# Nanobody variants against a DUF2442 domain-containing protein

Target, a DUF2442 domain-containing protein from Gammaproteobacteria: MIKIIRIEPLEGKLLRLYFSDASHGDYDLQPLIARHTELVQPLTDDNYFKRCYLELGALCWPNGLELSPANIHRKLAERQLLRYEEKVA

Starting binder, a 118-residue nanobody (VHH): QVQLVESGGGLVQPGGSLRLSCAASGFTLRSSRMVWVRQAPGKGPEWIAMIRRSGSTYPTDSTKGRFTISRDNAKNTLYLQMTSLKPEDTALYYCAKADGADGEYSYRGPGTQVTVSS

Co-folded model of the target and the binder:
């Protein structure tokens, strides 16, 4: 079961997400925000956007928005945007 | 079938108090994140407060300290306690189940009108 274990905000609407399989990738929230739905409208404010947090490994915001870690991981993998931690010998 | 039915709205003077209720059926409130949202005429929806599955809460800044979300799991009912009401709090208030996909609530009620006027 894929979970997000750490969030690192970057520039713009980009979040570096670290996953339970030791991968990480930079997820751009701008396309979701551009849908202008009720749950994503507050994300247009940078201060609110940075108030994201983890609940049971899912990416969440205070207004109840929750994004599936497995879906994000799959999208990043499909675009070849995942990087894996290299083992130290 | 999921249903959400709000009640407790009405006309109230500035400085007054109201408690809104949201009766839920077809699912257990404890298993979902729930929110109160308001929409004033000519404005977009504004989330007010969220309650997590754990029972911890997250208030919006604009009503923090005046509005409190809570729930009664035995009655499967969500509440919004409103105090120190102001004319700018005039809006349709509805509860919503926040487990929808693609940035949408999965269910919302029809709402209850709150009008704050002298």
């Amino acid at each position: 079961m894929i979970k997000i274990i750490r969030i690192e905000p970057l520039e713009g609407k980009l979040l570096r997400l670290y996953f339970s399989d030791a991968s990480h990738g930079d997820y751009d929230l701008q396309p979701l925000i551009a849908r202008h739905t009720e749950l994503v409208q507050p994300l247009t404010d940078d201060n609110y956007f940075k108030r994201c947090y983890l609940e049971l490994g899912a990416l969440c915001w205070p207004n109840g928005l929750e994004l599936s870690p497995a879906n994000i991981h799959r999208k990043l993998a499909e675009r070849q945007l995942l990087r894996y931690e290299e083992k130290v010998a | 079938q999921v249903q959400l039915v709000e009640s407790g709205g009405g006309l109230v003077q500035p400085g007054g108090s109201l408690r809104l209720s949201c009766a839920a059926s077809g699912f257990t409130l404890r298993s979902s994140r729930m929110v109160w949202v308001r929409q004033a005429p000519g404005k977009g929806p504004e989330w007010i407060a969220m309650i997590r599955r754990s029972g911890s809460t997250y208030p919006t800044d604009s009503t923090k300290g005046r509005f409190t979300i809570s729930r009664d799991n035995a009655k499967n009912t969500l509440y919004l306690q409103m105090t120190s009401l102001k004319p700018e709090d005039t809006a349709l208030y509805y509860c919503a189940k926040a487990d929808g996909a693609d940035g949408e609530y999965s269910y919302r009620g029809p709402g209850t009108q709150v009008t704050v006027s002298s």

All structures and outcomes here came from model predictions, not from experiments. Numbering runs sequentially along each chain rather than by an antibody scheme, and residues belong to the binder unless marked as the target's.

## The site

In the starting model, CDR3 lay along the target's T37–L39 loop, and framework residues P45, Y94 and R108 met target E38. W47, M50 and Y58 gathered around target P62, while R52 rested against target Y53 and E55. Salt bridges joined R33 and R53 to target E66, D61 to target R51, and D102 to target R35.

Each variant was made from, and compared with, the best design up to that point, called the template.

## CDR3 and the charged contacts

With D102T in place, the binder was predicted to bind worse than the template. D102 in CDR3 had formed a salt bridge with target R35, which neutral threonine cannot do. That loss may have mattered, but the variant had no reliable pose to confirm it.

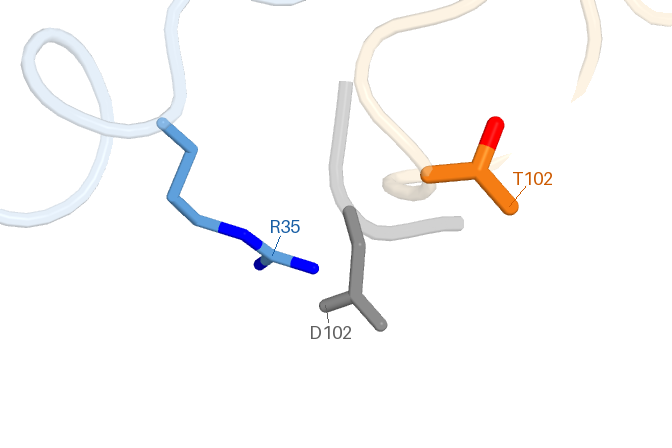
D102T near target R35, with the old side chain in gray, the new one in orange and the target in blue. Here and below, any dashes link polar atoms that lie close in one sampled model; only those that persist from model to model count as bonds in the text.

R53N/G103I was likely, by prediction, a far poorer binder than the template. R53 in CDR2 had paired with target E66, and the G103 backbone had hydrogen-bonded to target T37 and L39. The variant could not be placed with confidence, and either the lost charge or the branched side chain in CDR3 could have been responsible.

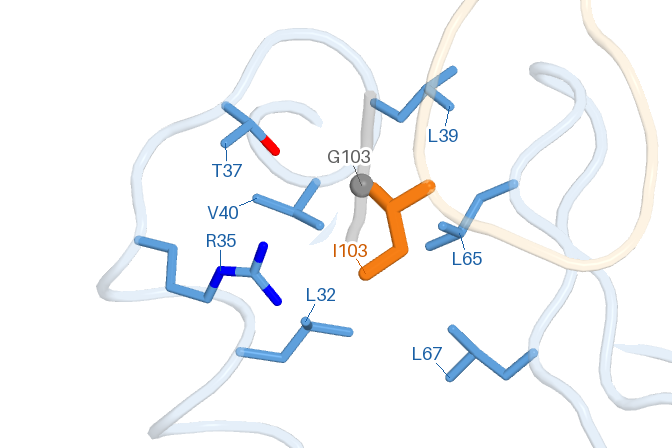
G103I among target L32, T37, L39 and L65.

The binder was changed by V35I/D102I, and predicted binding was severely impaired. V35 in CDR1 had only grazed target N63, whereas D102 had held the bridge to target R35. With the new pose uncertain, extra bulk at 35 could not be separated from the exchange of a charge for a hydrophobic group at 102.

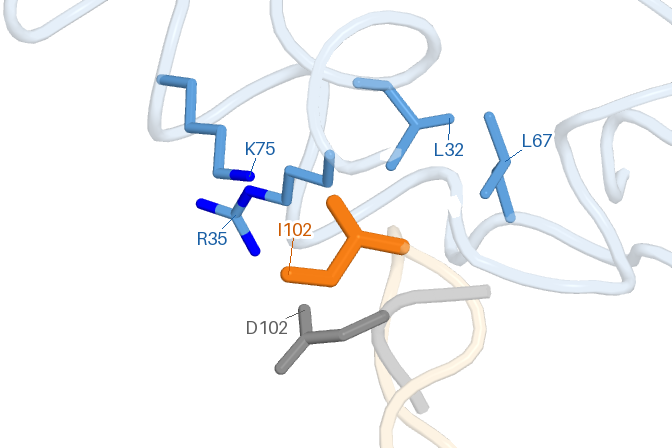
D102I with target L32, R35, L67 and K75.

## Around target P62 and E66

For M50V, the computed binding outcome against the template was a loss. M50 in CDR2 had lain against target P62 and N63. No dependable pose emerged, but short, branched valine plausibly could not reach as far as the flexible methionine.

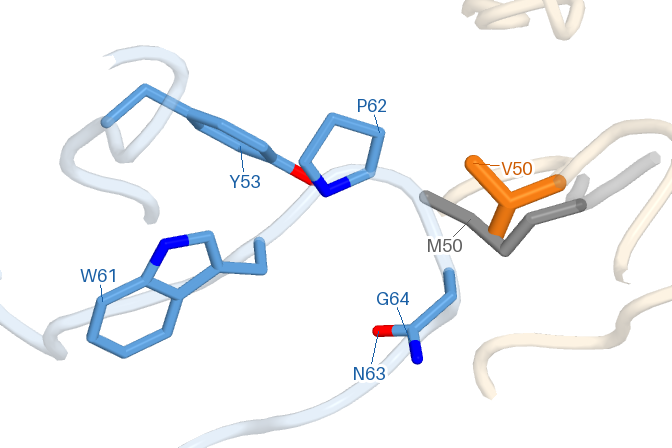
M50V facing target W61, P62, N63 and G64.

With R33H/Y105A in place, the binder was expected to hold the target less well. R33 in CDR1 had hydrogen-bonded to the backbone of target G64 and formed a salt bridge with target E66, while Y105 in CDR3 had covered target E38 and L39. Both swaps shortened a contacting side chain, and without a trustworthy pose neither could be singled out.

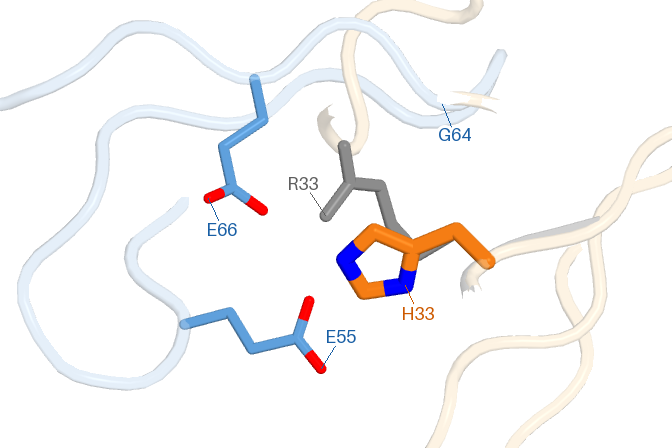
R33H laid onto the template's pose, with target E55, G64 and E66.

R53Y/Y58L was modelled as a much poorer binder than the template. It removed both a positive charge paired with target E66 and a CDR2 ring that had rested on target Y53 and P62. The new contacts were unresolved, so either change, or both, may have caused the drop.

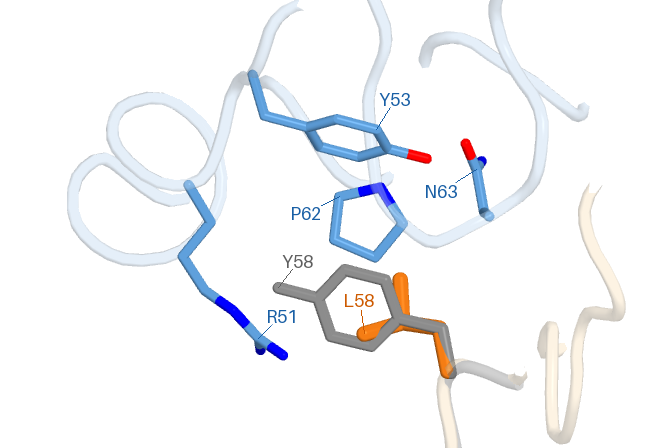
Y58L overlaid on the template's pose, near target R51, Y53 and P62.

## The target's T37–L39 loop and the Y53/P62 patch

After the swap G103L, predicted binding fell sharply. Glycine had brought its backbone close enough to hydrogen-bond with target T37 and the backbone of target L39. Leucine's branched, nonpolar bulk may have disturbed that approach, although the model gave no firm placement.

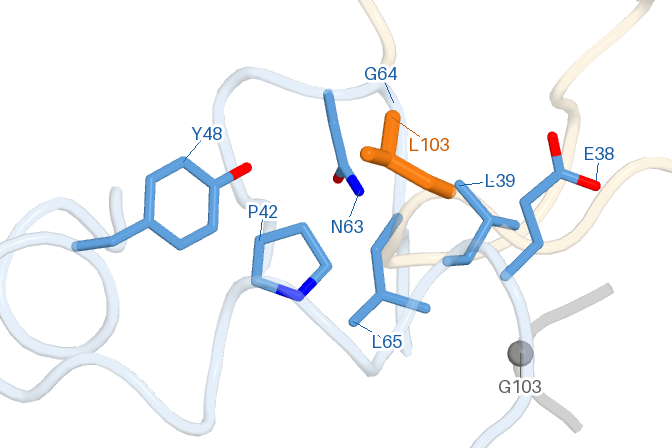
G103L laid onto the template's pose, with target E38, L39, N63 and L65.

Against the template, M50V/Y58F came out as a loss in predicted binding. Both original residues had touched target P62, and the variant's pose was unreliable. M50V alone had given a similar result, so this said little about the Y58 hydroxyl beyond showing that its removal brought no rescue.

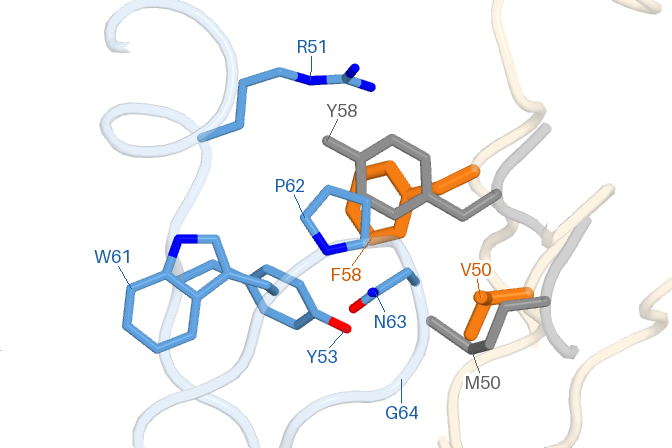
M50V/Y58F around target Y53, P62 and N63.

With Y105F in place, the binder was predicted to bind far worse. Phenylalanine kept the ring that had lain on target E38 and L39 and lacked only the hydroxyl, yet no convincing pose resulted. The old contacts included no hydrogen bond from that hydroxyl and did not explain so large a loss.

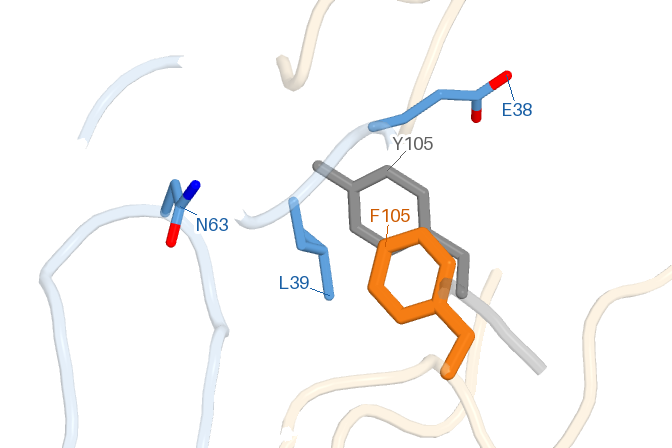
Y105F beside target E38, L39 and N63.

Y58H was likely a poorer binder than the template, according to the model. The smaller, more polar histidine ring may have covered target Y53 and P62 less well than tyrosine had. Its actual contacts remained uncertain.

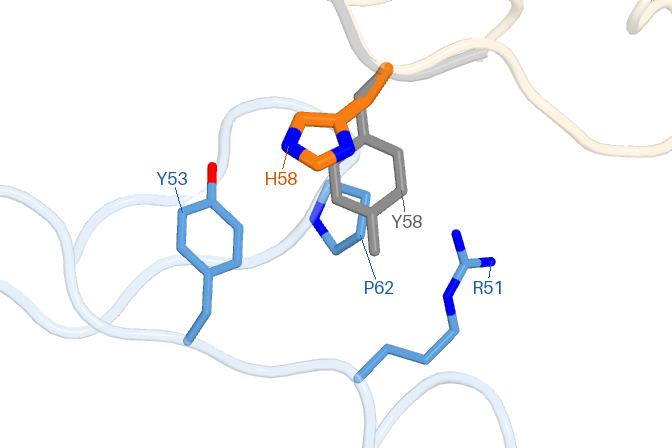
Y58H with target R51, Y53 and P62.

The binder was changed by Y105I, and a large impairment in computed binding followed. A branched aliphatic group replaced the flat ring on target E38 and L39, and the complex could not be modelled confidently. Since phenylalanine had also fared badly, lost aromaticity alone could not account for this position's sensitivity.

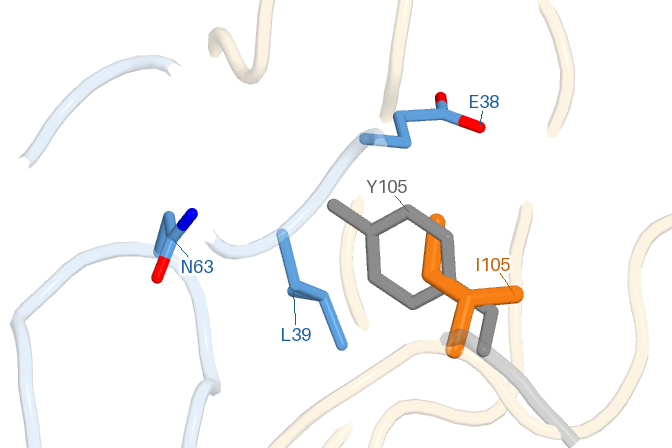
Y105I overlaid on the template's pose, beside target E38, L39 and N63.

The predicted binding outcome for G103S was a loss, though a milder one than for leucine. No secure pose showed whether the backbone bonds to target T37 and L39 survived. Serine may have restricted the loop's backbone without adding useful packing in return.

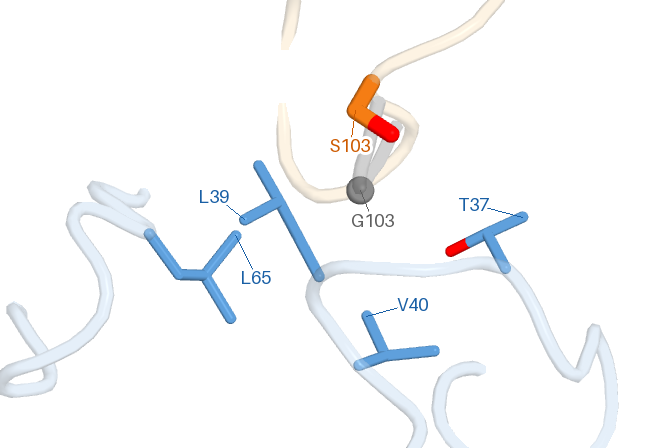
G103S near target T37, L39, V40 and L65.

## Target E55 and E66, and the leucines beside CDR3

With R52H/D102T in place, the binder was predicted to bind better, and this variant became the template. R52 in CDR2 had hydrogen-bonded to target Y53 and leaned on target Y53 and E55. H52 kept the packing on target E55 and hydrogen-bonded to target E66 instead, while S54 and Y58 each gained a hydrogen bond to target E55. T102 gave up the salt bridge to target R35 and only brushed target T37.

Because D102T alone had been a loss, the comparison pointed to R52H as the helpful swap, at least alongside T102. The compact histidine may have let its neighbours' hydroxyls reach the target's acidic strand.

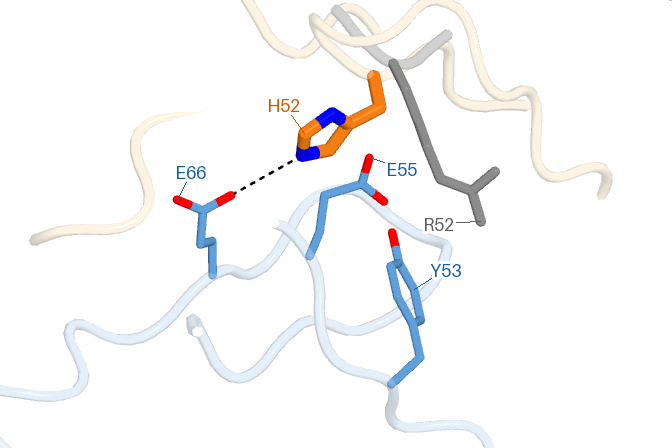
R52H with target Y53, E55 and E66.

G103H was modelled as a better binder than the new template and was carried forward. Histidine retained both backbone hydrogen bonds, to target T37 and L39, and added packing against target L39 and L65. A98 gained contact with target L39, and E104 now lay against target E38 and hydrogen-bonded to its backbone, while R33 lost its packing on target G64.

Position 103 therefore had room for a side chain, and a flat ring may have suited the target's leucines. Isoleucine, leucine and serine had been tried on the earlier template, however, so the background could also have contributed to the difference.

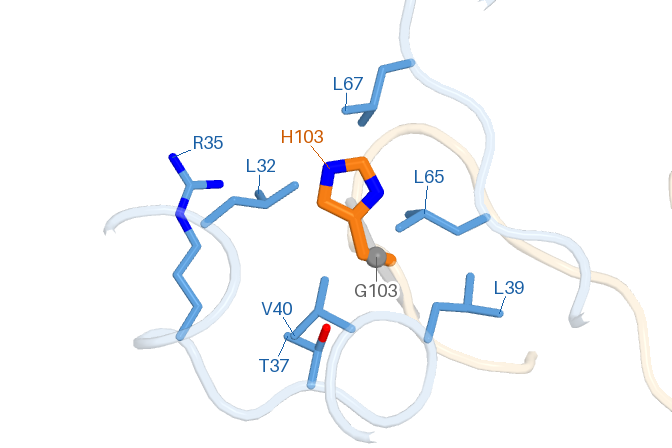
G103H among target L32, T37, L39 and L65.

The swap R33N brought a large enhancement in predicted binding and joined the template. Like arginine, N33 hydrogen-bonded to the backbone of target G64, but it replaced the salt bridge and packing at target E66 with a hydrogen bond. S54 also gained contact with target L56.

A short amide reaching the same two partners may have let the surfaces sit closer. With R53 also available to pair with target E66, a second positive charge there was plausibly dispensable.

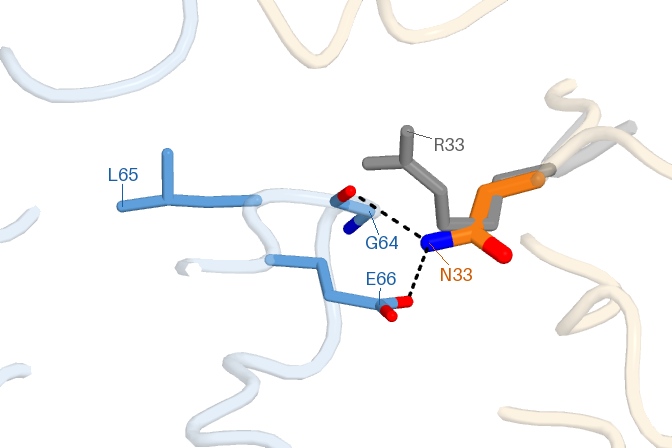
R33N beside target G64, L65 and E66.

## The CDR2 face and the end of CDR3

For H52F, the computed binding outcome against the template was a heavy loss. H52 had fitted against target E55 and L56 and hydrogen-bonded to target E66. Phenylalanine cannot make that bond and would bring a larger, nonpolar ring between two carboxylates, a plausible cause although the variant's pose was undetermined.

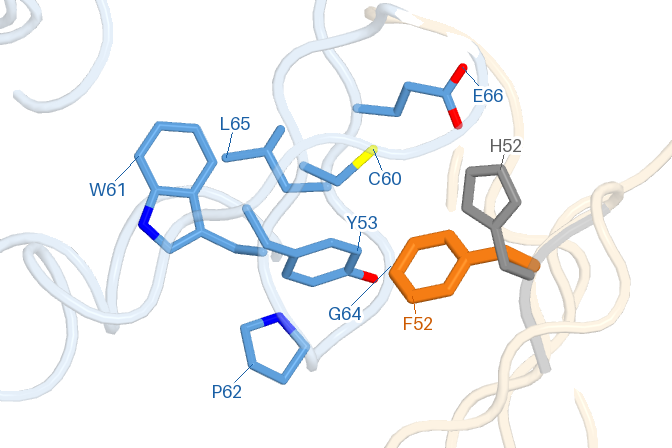
H52F laid onto the template's pose, with target Y53, C60, P62 and E66.

With Y58Q/Y105V in place, the binder was expected to bind far worse. In the template, Y58 had packed against target Y53 and P62 and hydrogen-bonded to target E55. Y105 had covered target E38 and L39, with a backbone hydrogen bond to the former. Removing both rings probably weakened two separate patches, but there was no reliable pose and no way to divide the effect.

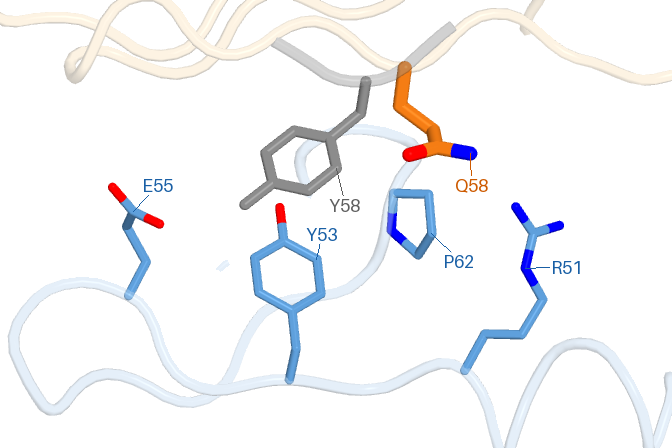
Y58Q with target R51, Y53, E55 and P62.

E104R was likely on par with the template in predicted binding and was not kept. E104 had touched target T37 and E38 and hydrogen-bonded to the latter's backbone, at the price of bringing two negative charges close together. R104 retained only the contact with target T37. Relief of the repulsion may have been offset by the lost contacts, and no salt bridge formed.

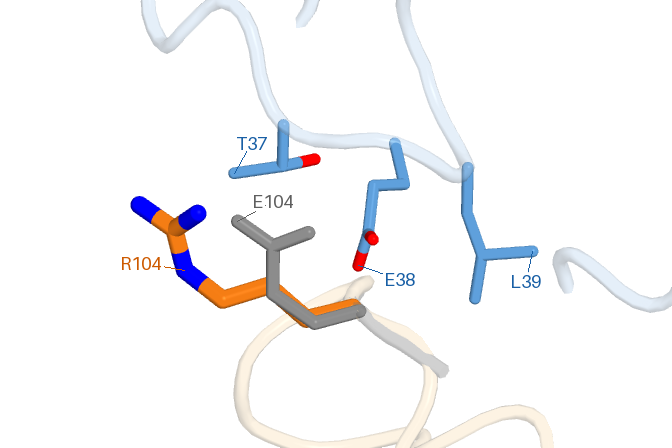
E104R along target T37, E38 and L39.

The binder was changed by M50F, and predicted binding was impaired, so methionine stayed. F50 touched target P62, N63 and G64 just as M50 had, but N33 lost its hydrogen bond to the backbone of target G64. The rigid ring may have shifted the local fit enough to break that neighbouring bond.

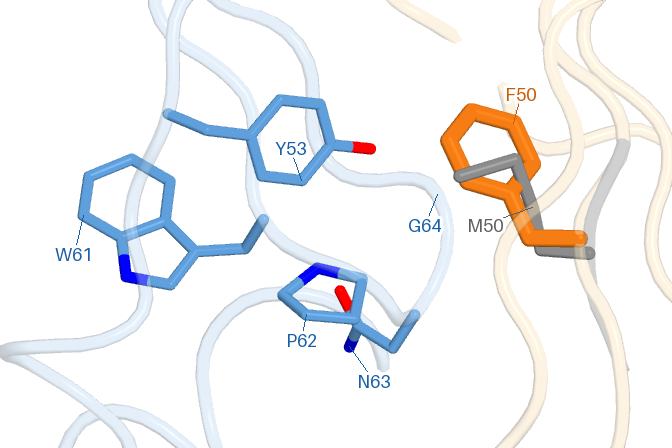
M50F facing target Y53, P62, N63 and G64.

## The whole interface

The best design carried R33N/R52H/D102T/G103H. It was predicted to bind far better than the start, and its interface was modelled with confidence.

Its sequence: QVQLVESGGGLVQPGGSLRLSCAASGFTLRSSNMVWVRQAPGKGPEWIAMIHRSGSTYPTDSTKGRFTISRDNAKNTLYLQMTSLKPEDTALYYCAKADGATHEYSYRGPGTQVTVSS

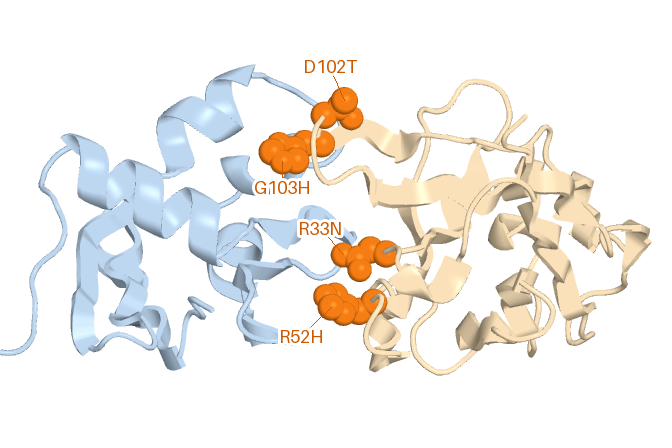
The whole complex, with the target in pale blue, the binder in pale orange and the R33N/R52H/D102T/G103H side chains as orange spheres.

At the target's acidic pair, E55 and E66, the predictions favored compact hydrogen-bonding side chains over a cluster of arginines. N33 linked target G64 and E66, H52 also bonded to target E66, and the hydroxyls of S54, S56 and Y58 surrounded target E55. R53 supplied the remaining salt bridge to target E66, though it was only ever changed alongside another swap.

Around target P62, they favored flexible methionine at 50 and tyrosine at 58. Framework W47, on target Y48, P62 and N63, and D61, paired with target R51, completed this side but were never varied.

Along the target's T37–L39 loop, they favored a CDR3 that kept its backbone hydrogen bonds, with histidine at 103 against target L32, L39 and L65, and tyrosine at 105 over target E38 and L39. Position 104 accepted either charge, and T102 was carried along with no evidence that it helped.

The predictions argued against valine or phenylalanine at 50, phenylalanine at 52, histidine at 58, and phenylalanine or isoleucine at 105, as well as leucine or serine at 103 in the starting background. Overall, they favored side chains that added packing while preserving nearby hydrogen bonds, and gave no support to simply making the interface more hydrophobic.